Reshaping a helical minibinder for an Acidithiobacillus winged helix protein

The target, a winged helix DNA-binding domain-containing protein from Acidithiobacillus, or possibly one domain of it: MQFTLPEIDNLIHAPIRLAVMTVLNEVEWADFKWLQDITQASDGNLASHLRTLENARYIQVDKTFQGRRPQTRYAISDLGRSAYLHYLSEMDSFLTRKGNARQ

The starting design, a minibinder of 68 residues: MSEKKLFKKLEKRVKKYLKKNPDLAEEVFDFADKFAKKVEKYSKNENGKKKARVIGYVIFIVLYEEKN

Structure prediction before any mutation:
């Protein structure tokens, strides 16, 4: 099969989405308030980024309850974790190119 | 490559990048420390804090490179 050099996953190559994927790689789940505190994004901006990741199936959205209160929580999917780790492996090449370009 | 080795390799690459871009180092370290502390606050995981610090470096560098 043919290889493709080097491709940055633009679904992850955005500061807020990269931060979200990083958090969800470390925990079983996170709620919206948690992700908002970490990313410092506005409600609409974060919701839009989470929808983008959900549409790509990189994250899963679970609607559940904490006691009697409805709770939405987010988790990384197997596909999302694989994409995230692949993105990090490609970042080595990205940083090499940018470092060298300044010479 | 294991996740652990991947993060170690990435951290080494970030350090090489910062040696070639020393003007950025303080800002990258400051941002990464704040990001890692926020992740640790919720994860309660020291290994997770270390990994988040490396990603904090990457996040800042990506922002810098997209502006320049």
């Amino acid at each position: 099969m043919q290889f493709t050099l080097p491709e940055i996953d633009n679904l992850i190559h955005a500061p807020i989405r990269l931060a979200v994927m990083t958090v969800l790689n470390e925990v079983e789940w996170a709620d919206f308030k948690w992700l908002q505190d970490i990313t410092q994004a506005s409600d609409g901006n974060l919701a839009s980024h989470l929808r983008t990741l959900e549409n790509a199936r990189y994250i899963q959205v679970d609607k559940t309850f904490q006691g009697r209160r409805p709770q939405t929580r987010y988790a990384i999917s197997d596909l999302g974790r694989s994409a995230y780790l692949h993105y990090l492996s490609e970042m080595d090449s990205f940083l090499t190119r940018k470092g060298n370009a300044r010479q | 490559m294991s996740e652990k080795k991947l993060f170690k390799k990435l951290e080494k690459r970030v350090k090489k990048y910062l040696k070639k871009n020393p003007d950025l180092a303080e800002e990258v370290f400051d941002f990464a420390d704040k990001f890692a502390k926020k992740v640790e606050k919720y994860s309660k995981n020291e290994n997770g804090k270390k990994k988040a610090r490396v990603i904090g470096y990457v996040i800042f560098i990506v922002l810098y490179e997209e502006k320049n």

The site is mostly helical. The binder's first helix follows the target from Leu85 to Asn100, its second lies near Ala19, Trp34, Asp37 and Ile38, and its third crosses Pro15, Leu18, Thr22 and Met91. The target's acidic Glu26, Asp37 and Asp92 sit among these largely nonpolar surfaces. Every structure and binding outcome here is a prediction, with no experimental measurement behind it.

Each trial mutates the binder and is compared with the best design so far, initially the starting design.

Trial 1 combines Phe7Tyr, Lys20Tyr and Glu65Ala, and predicted binding is about unchanged. Tyr7 stays against the target's Leu88 and adds a hydrogen bond to Tyr84, while position 20 gives up its hydrogen bond to Asn100 and position 65 its salt bridge to Arg102. Gains and losses may cancel, or these contacts may matter little. The starting design stays.

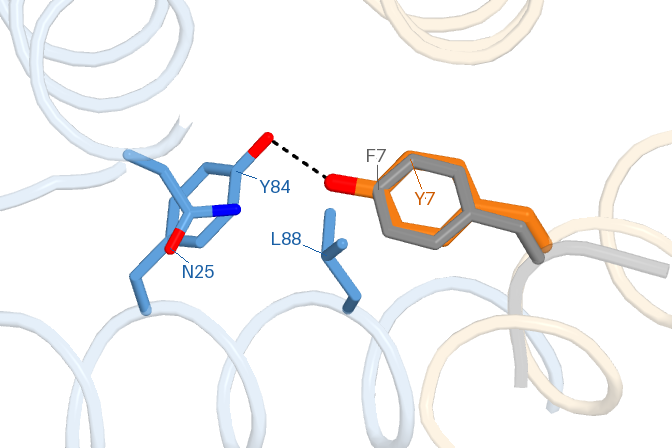
Phe7Tyr near the target's Asn25, Tyr84 and Leu88, with the old side chain gray, the new one orange and target residues blue. Only one of the repeated predictions is pictured each time, with dashes for its possible hydrogen bonds; only those that persist from model to model count as bonds in the text.

Trial 2, Lys38Arg with Glu65Asp, is predicted to strengthen binding. Lys38 donated a hydrogen bond to the backbone of the target's Asp37. Arg38 bonds to the backbone of Ile38 instead and also reaches Gln40, which may reflect its longer side chain and broad charged tip. The shorter Asp65 loses the Arg102 salt bridge, so that pairing looks dispensable. Neither mutation can be credited alone, and both enter the best design so far.

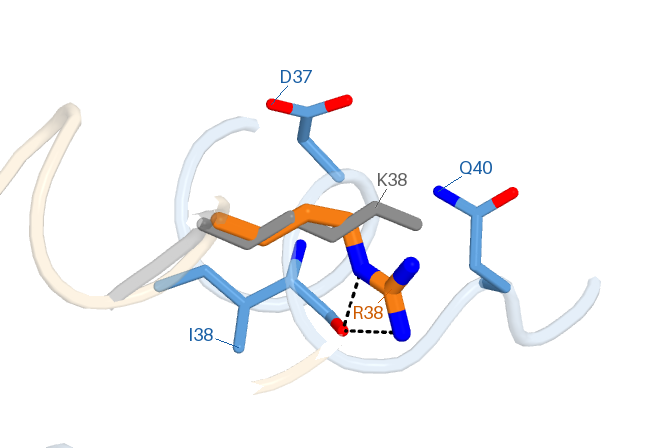
Lys38Arg beside the target's Asp37, Ile38 and Gln40.

In trial 3, Leu6Gly, Lys41Asp and Tyr64Arg are expected to reduce affinity sharply. Leu6 rested against the target's Leu85, Leu88 and Ser89, Lys41 paired with Asp37, and Tyr64 touched Pro15. None of the replacements holds a lasting contact. Glycine also tends to destabilize helices, and Asp41 brings a negative charge toward an acidic partner. The set is dropped.

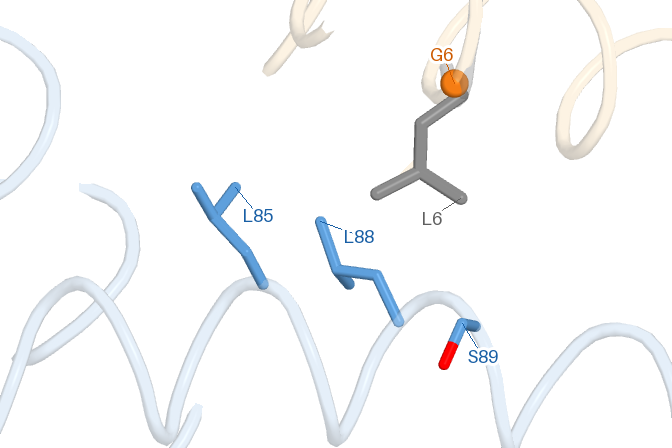
Leu6Gly with the target's Leu85, Leu88 and Ser89.

Trial 4 tries Glu3His, Arg13His and Val62Thr, which are predicted to weaken binding greatly. The binder's new histidine at 13 still hydrogen bonds to the target's Asp92 and Thr96, but lacks arginine's salt bridge and its contact with Leu95. The more polar Thr62 leaves Met91, Phe94 and Leu95 for the target's own His13, and His3 loses a hydrogen bond to Asn25. Poorer coverage of the nonpolar surface is one plausible cause. None is kept.

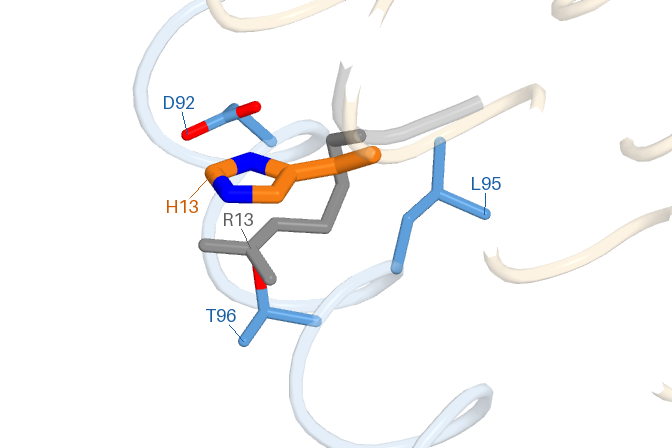
Arg13His facing the target's Asp92, Leu95 and Thr96.

Phe35Tyr, Leu63Ile and Asp65Ser make up trial 5, and expected affinity falls steeply. New hydrogen bonds link Tyr35 to the backbone of the target's Ala19 and Ser65 to Lys98. Meanwhile Ile63 keeps Pro15 but lets go of His13 and Ala14, and the binder's Ile61 separates from Leu95 and Lys98. The added bonds may not repay the looser packing, and the mutations are discarded.

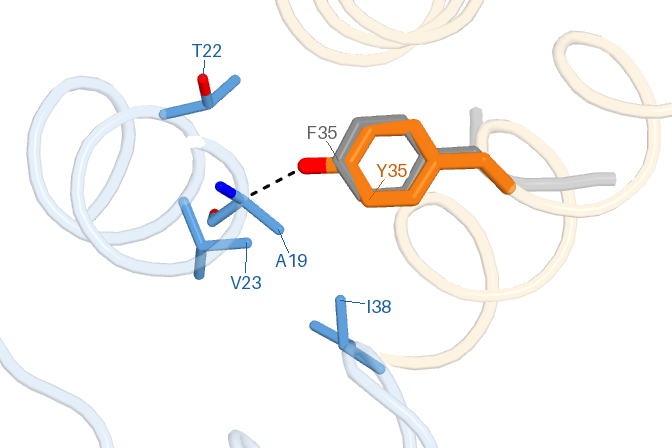
Phe35Tyr among the target's Ala19, Thr22, Val23 and Ile38.

For trial 6, Arg13Met, Asn21Ala and Tyr42Asp, the prediction is much weaker binding. Met13 retains the target's Leu95 but cannot reproduce arginine's polar bonds to Asp92 and Thr96. Tyr42 lay against Trp34 and Ile38 and hydrogen bonded to Asp37, whereas the small, charged Asp42 only grazes Trp34. Loop position 21 has no stable contact either way, making the other two the likelier causes. All three are left behind.

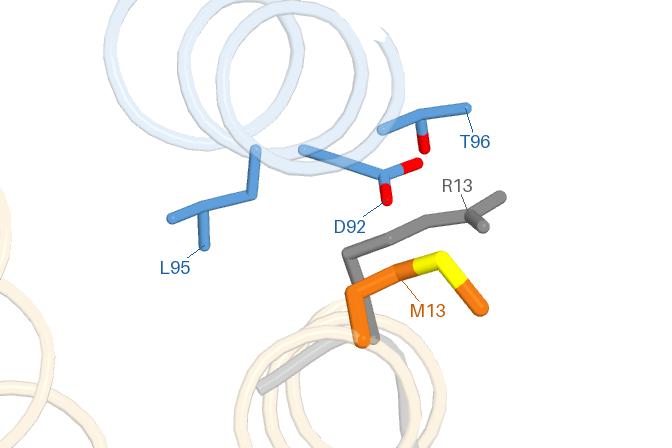
Arg13Met alongside the target's Asp92, Leu95 and Thr96.

Trial 7 pairs Leu6Phe with Arg13His and is expected to reduce affinity substantially. Phe6 keeps the target's Leu88 and Ser89 but loses Leu85, and histidine again forfeits the Asp92 salt bridge and Leu95. The binder's Leu10 also comes away from Leu88, suggesting that the first helix sits less snugly. The pair is not adopted.

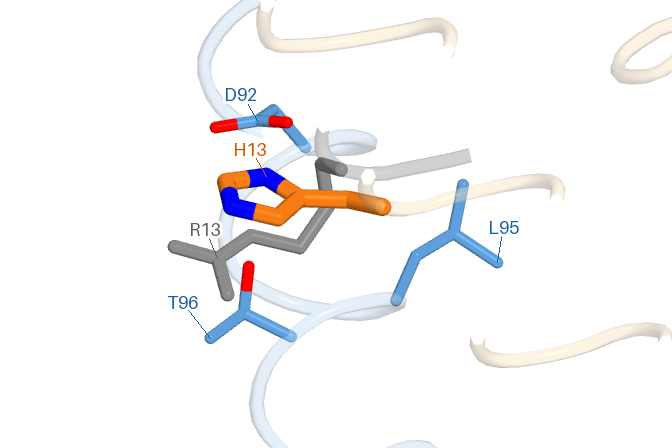
Arg13His and the target's Asp92, Leu95 and Thr96.

Trial 8, Arg38Ala plus Lys41Leu, is predicted to weaken binding. Ala38 still touches the target's Ile38 but loses the backbone hydrogen bond and Gln40, while Leu41 offers nothing in place of the Asp37 salt bridge. This polar edge seems to suit long, positive side chains, and Arg38 and Lys41 stay.

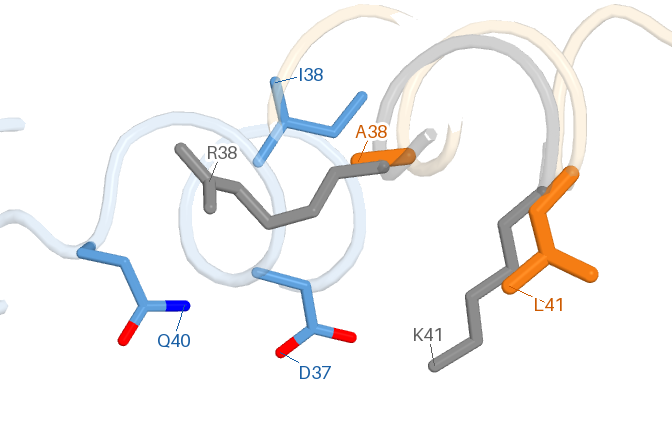
Arg38Ala and Lys41Leu opposite the target's Asp37, Ile38 and Gln40.

With Asn21Asp and Val39Tyr in trial 9, expected affinity holds roughly level. Asp21 only brushes the target's Arg102. Val39 made glancing contact with Val23 and Ile38, and the larger tyrosine leans on Glu26. There appears to be room for a ring here but little reward, so the best design so far is unchanged.

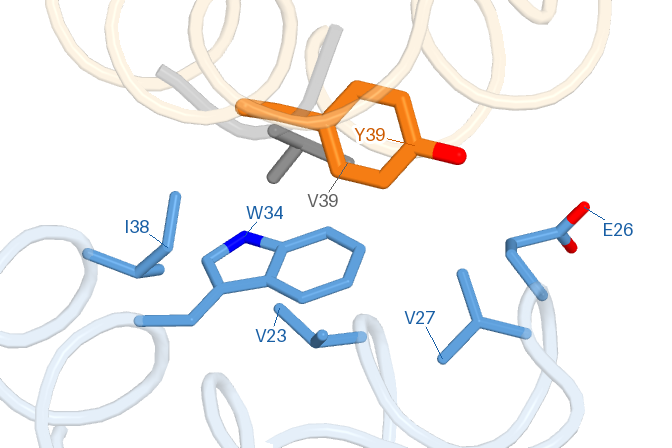
Val39Tyr near the target's Val23, Glu26, Val27, Trp34 and Ile38.

Trial 10 introduces Leu10Ala and Lys51Arg, which are expected to reduce affinity. Leu10 nestled against the target's Leu88 and Met91, but alanine scarcely reaches Met91, and the binder's Ile55 and Val62 lose nonpolar contacts too. Arg51 preserves the salt bridge to Glu26, so the space left at position 10 is the more likely problem. The pair is set aside.

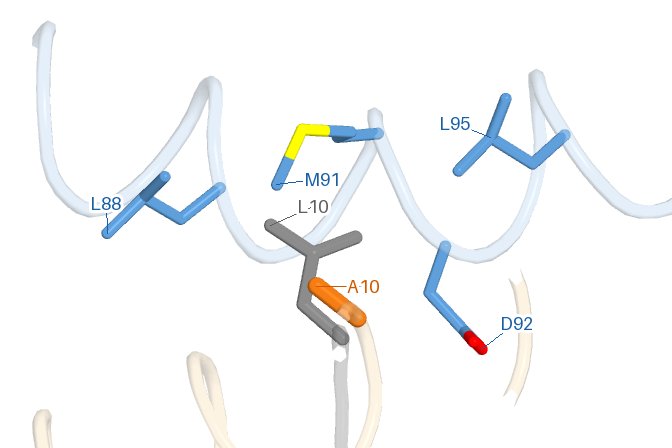
Leu10Ala with the target's Leu88, Met91, Asp92 and Leu95.

Ile61Tyr and Tyr64Trp, in trial 11, are predicted to weaken binding severely. Ile61 touched the target's Leu95 and Lys98, and Tyr64 touched Pro15, yet neither larger ring settles on the target. The binder's Val62 also loses Phe94 and Leu95. The extra bulk may displace this end of the third helix, and neither mutation is retained.

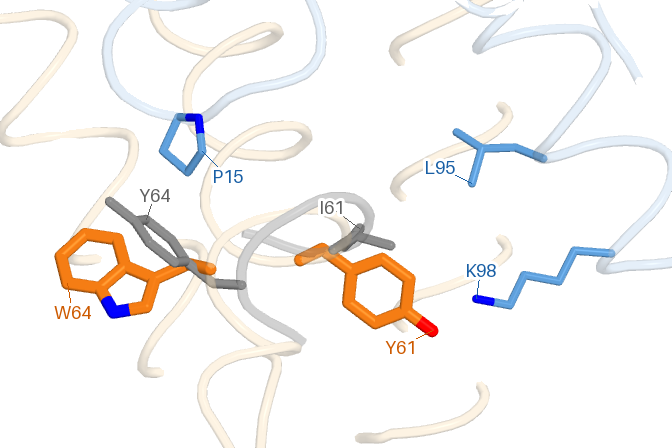
Ile61Tyr and Tyr64Trp with the target's Pro15, Leu95 and Lys98.

Trial 12 brings Leu10Glu, Lys20Tyr, Asn45Ile and Ala52Gly. Predicted binding is far weaker, and the variant cannot be placed reliably on the target, so its contacts are unknown. Positions 20, 45 and 52 had only marginal contacts, whereas Leu10 faced the target's Leu88 and Met91. A charge on that greasy surface, close to Asp92, is a reasonable suspect, as is a glycine within the third helix. The set is dropped.

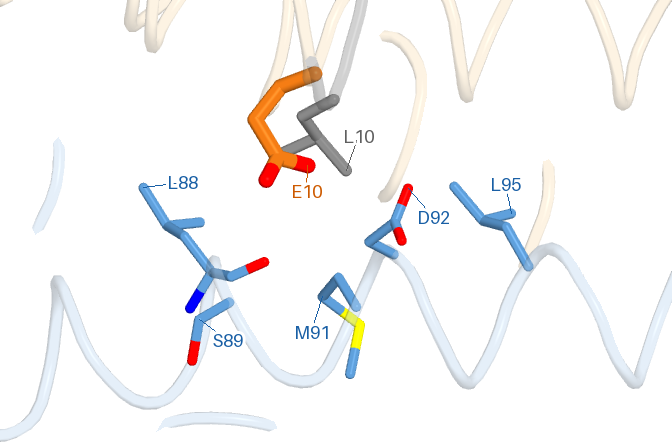
Leu10Glu, laid onto the earlier design's pose, with the target's Leu88, Ser89, Met91, Asp92 and Leu95.

In trial 13, Arg13Ile and Ile55Phe are expected to reduce affinity by a wide margin. Ile13 touches the target's Asp92 and Leu95 but makes none of arginine's polar bonds. Phe55 keeps Thr22 and Leu88 while losing Leu18, and the binder's Phe35 and Ile59 lose Ala19 and Pro15, respectively. The ring may be wedging the surfaces apart. Both mutations are discarded.

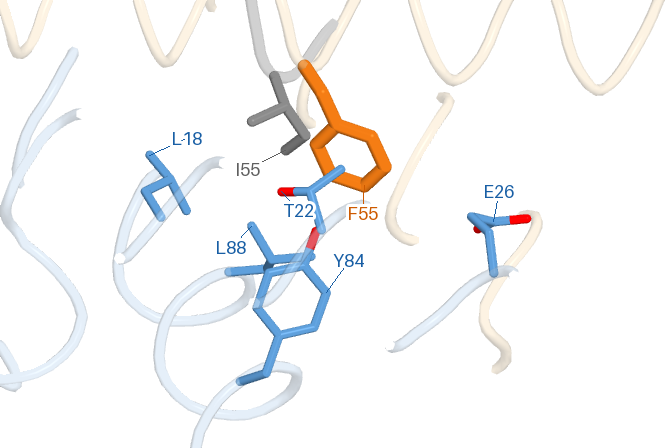
Ile55Phe among the target's Leu18, Thr22, Glu26, Tyr84 and Leu88.

Trial 14 combines Tyr17Phe, Lys51Arg and Val62Ile, and is expected to enhance affinity. Phe17 keeps the target's Lys98 and Gly99, and Arg51 keeps the Glu26 salt bridge. Ile62 trades Met91, Phe94 and Leu95 for the target's His13 and Pro15. Thr62 made a similar move in trial 4, so the shift alone does not explain the gain, though a larger nonpolar side chain may fit there better. All three join the best design so far.

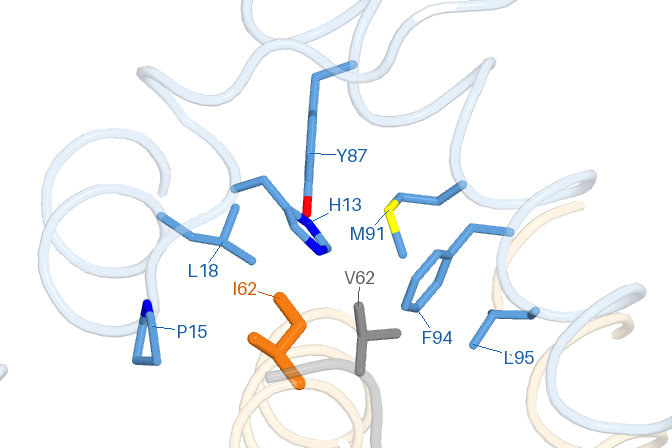
Val62Ile with the target's His13, Pro15, Leu18, Tyr87, Met91, Phe94 and Leu95.

Leu6Asn and Asp23Leu follow in trial 15 and are predicted to weaken binding. Polar Asn6 merely skims the target's Leu85, where leucine also covered Leu88 and Ser89, and Leu23 gives up a salt bridge to Arg102. After glycine and phenylalanine, this again suggests that position 6 suits leucine's shape and greasiness. Neither is kept.

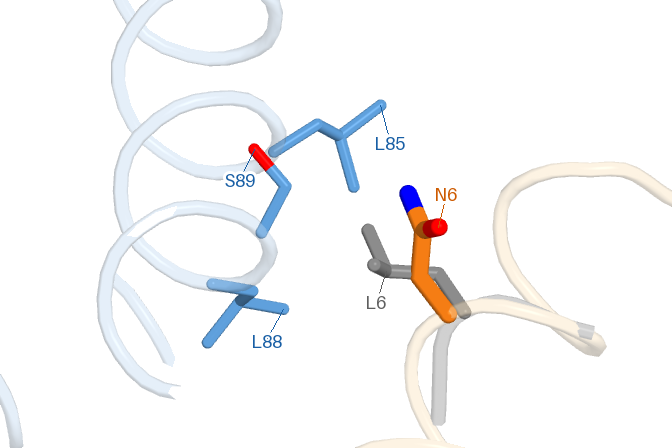
Leu6Asn beside the target's Leu85, Leu88 and Ser89.

Trial 16, Lys20Arg with Tyr42Glu, brings a large drop in expected affinity. Arg20 keeps the hydrogen bond to the target's Asn100 and adds contact with Gly99. Glu42 still touches Trp34 and Ile38, and even hydrogen bonds to Trp34, but it places a negative charge beside Asp37, and the binder's Lys41 loses its salt bridge there. Repulsion probably contributes, and the pair is rejected.

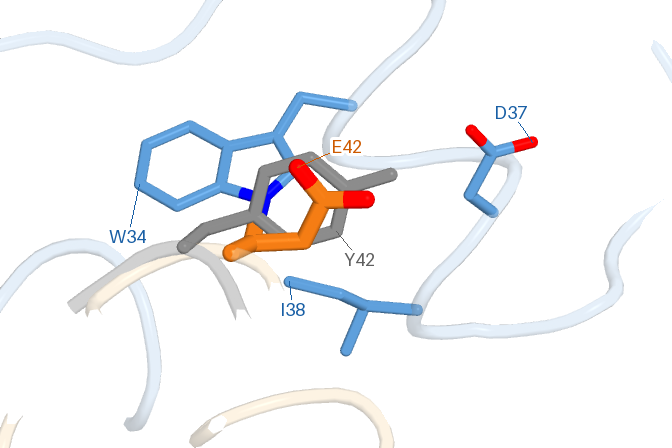
Tyr42Glu against the target's Trp34, Asp37 and Ile38.

Trial 17 makes Leu24Met, Ile55Glu, Val58Ile and Ile61Val, which are predicted to weaken binding greatly. Glu55 hydrogen bonds to the target's Tyr84 but abandons Leu18 and Leu88 and approaches the like-charged Glu26. Ile58 loses Met91, Val61 loses Leu95, and Met24 loses a faint contact with Arg102. An acid in the nonpolar center looks costly, though the blame may be shared. None is carried forward.

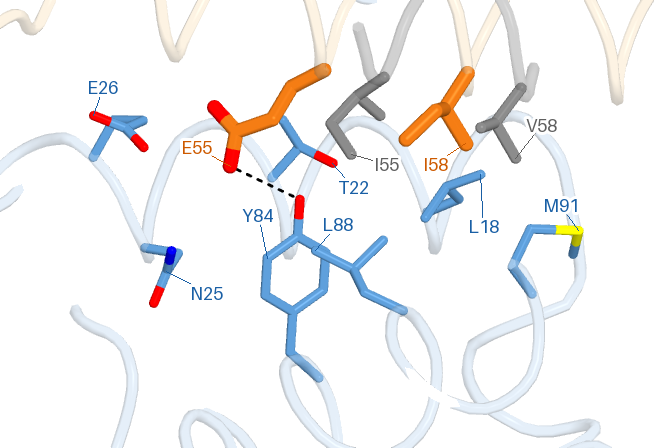
Ile55Glu and Val58Ile with the target's Leu18, Thr22, Asn25, Glu26, Tyr84, Leu88 and Met91.

In trial 18, Lys9Ser, Glu11Asn, Ile55Val and Ile61Met are predicted to strengthen binding. Ser9 hydrogen bonds to the target's Asp92, which lysine hardly reached, and the backbone of the binder's Leu10 bonds to it too. Val55 keeps Leu18, Thr22 and Leu88, while the binder's Val58 gains Leu18. Position 11 remains off the target, and Met61 only grazes Leu95. Smaller side chains at 9 and 55 may let the helices settle closer. All four are kept.

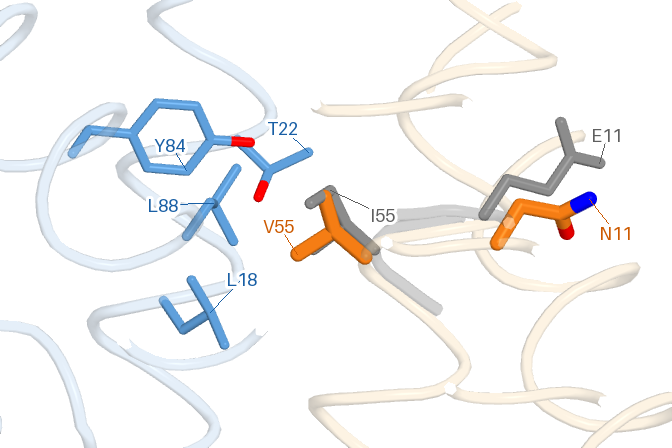
Ile55Val and Glu11Asn, with the target's Leu18, Thr22, Tyr84 and Leu88.

That variant is the best overall, with a confidently modelled interface and far stronger predicted binding than the start. It carries Lys9Ser, Glu11Asn, Tyr17Phe, Lys38Arg, Lys51Arg, Ile55Val, Ile61Met, Val62Ile and Glu65Asp.

The final sequence: MSEKKLFKSLNKRVKKFLKKNPDLAEEVFDFADKFAKRVEKYSKNENGKKRARVVGYVIFMILYDEKN

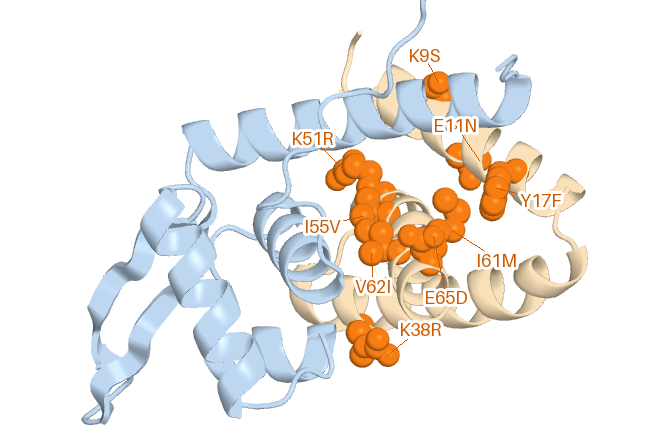
The whole final complex, with the target pale blue, the binder pale orange and side chains that differ from the start as orange spheres.

Because mutations always came in groups, what this target wants is inferred from patterns. The predictions favor a closely fitted nonpolar center: the binder's Leu6 and Leu10 against the target's Leu88 region, and compact branched side chains at binder positions 55, 58, 59 and 62 across Pro15, Leu18, Thr22 and Met91. They also favor the binder's Phe35 over Ala19 and Ile38, and its Tyr42 against Trp34 and Asp37.

Around that center, the predictions favor hydrogen bond donors and positive charges: on the binder, Ser9 for the target's Asp92, Arg13 for Leu95 and Thr96, Arg38 for the Ile38 backbone, Lys41 for Asp37, and arginine or lysine at 51 for Glu26. They disfavor replacing Arg13, shrinking the leucines at 6 and 10, adding larger rings at 6, 55, 61 or 64, and placing acids at 10, 41, 42 or 55. An extra hydrogen bond seldom improves predicted binding when the surrounding packing is lost.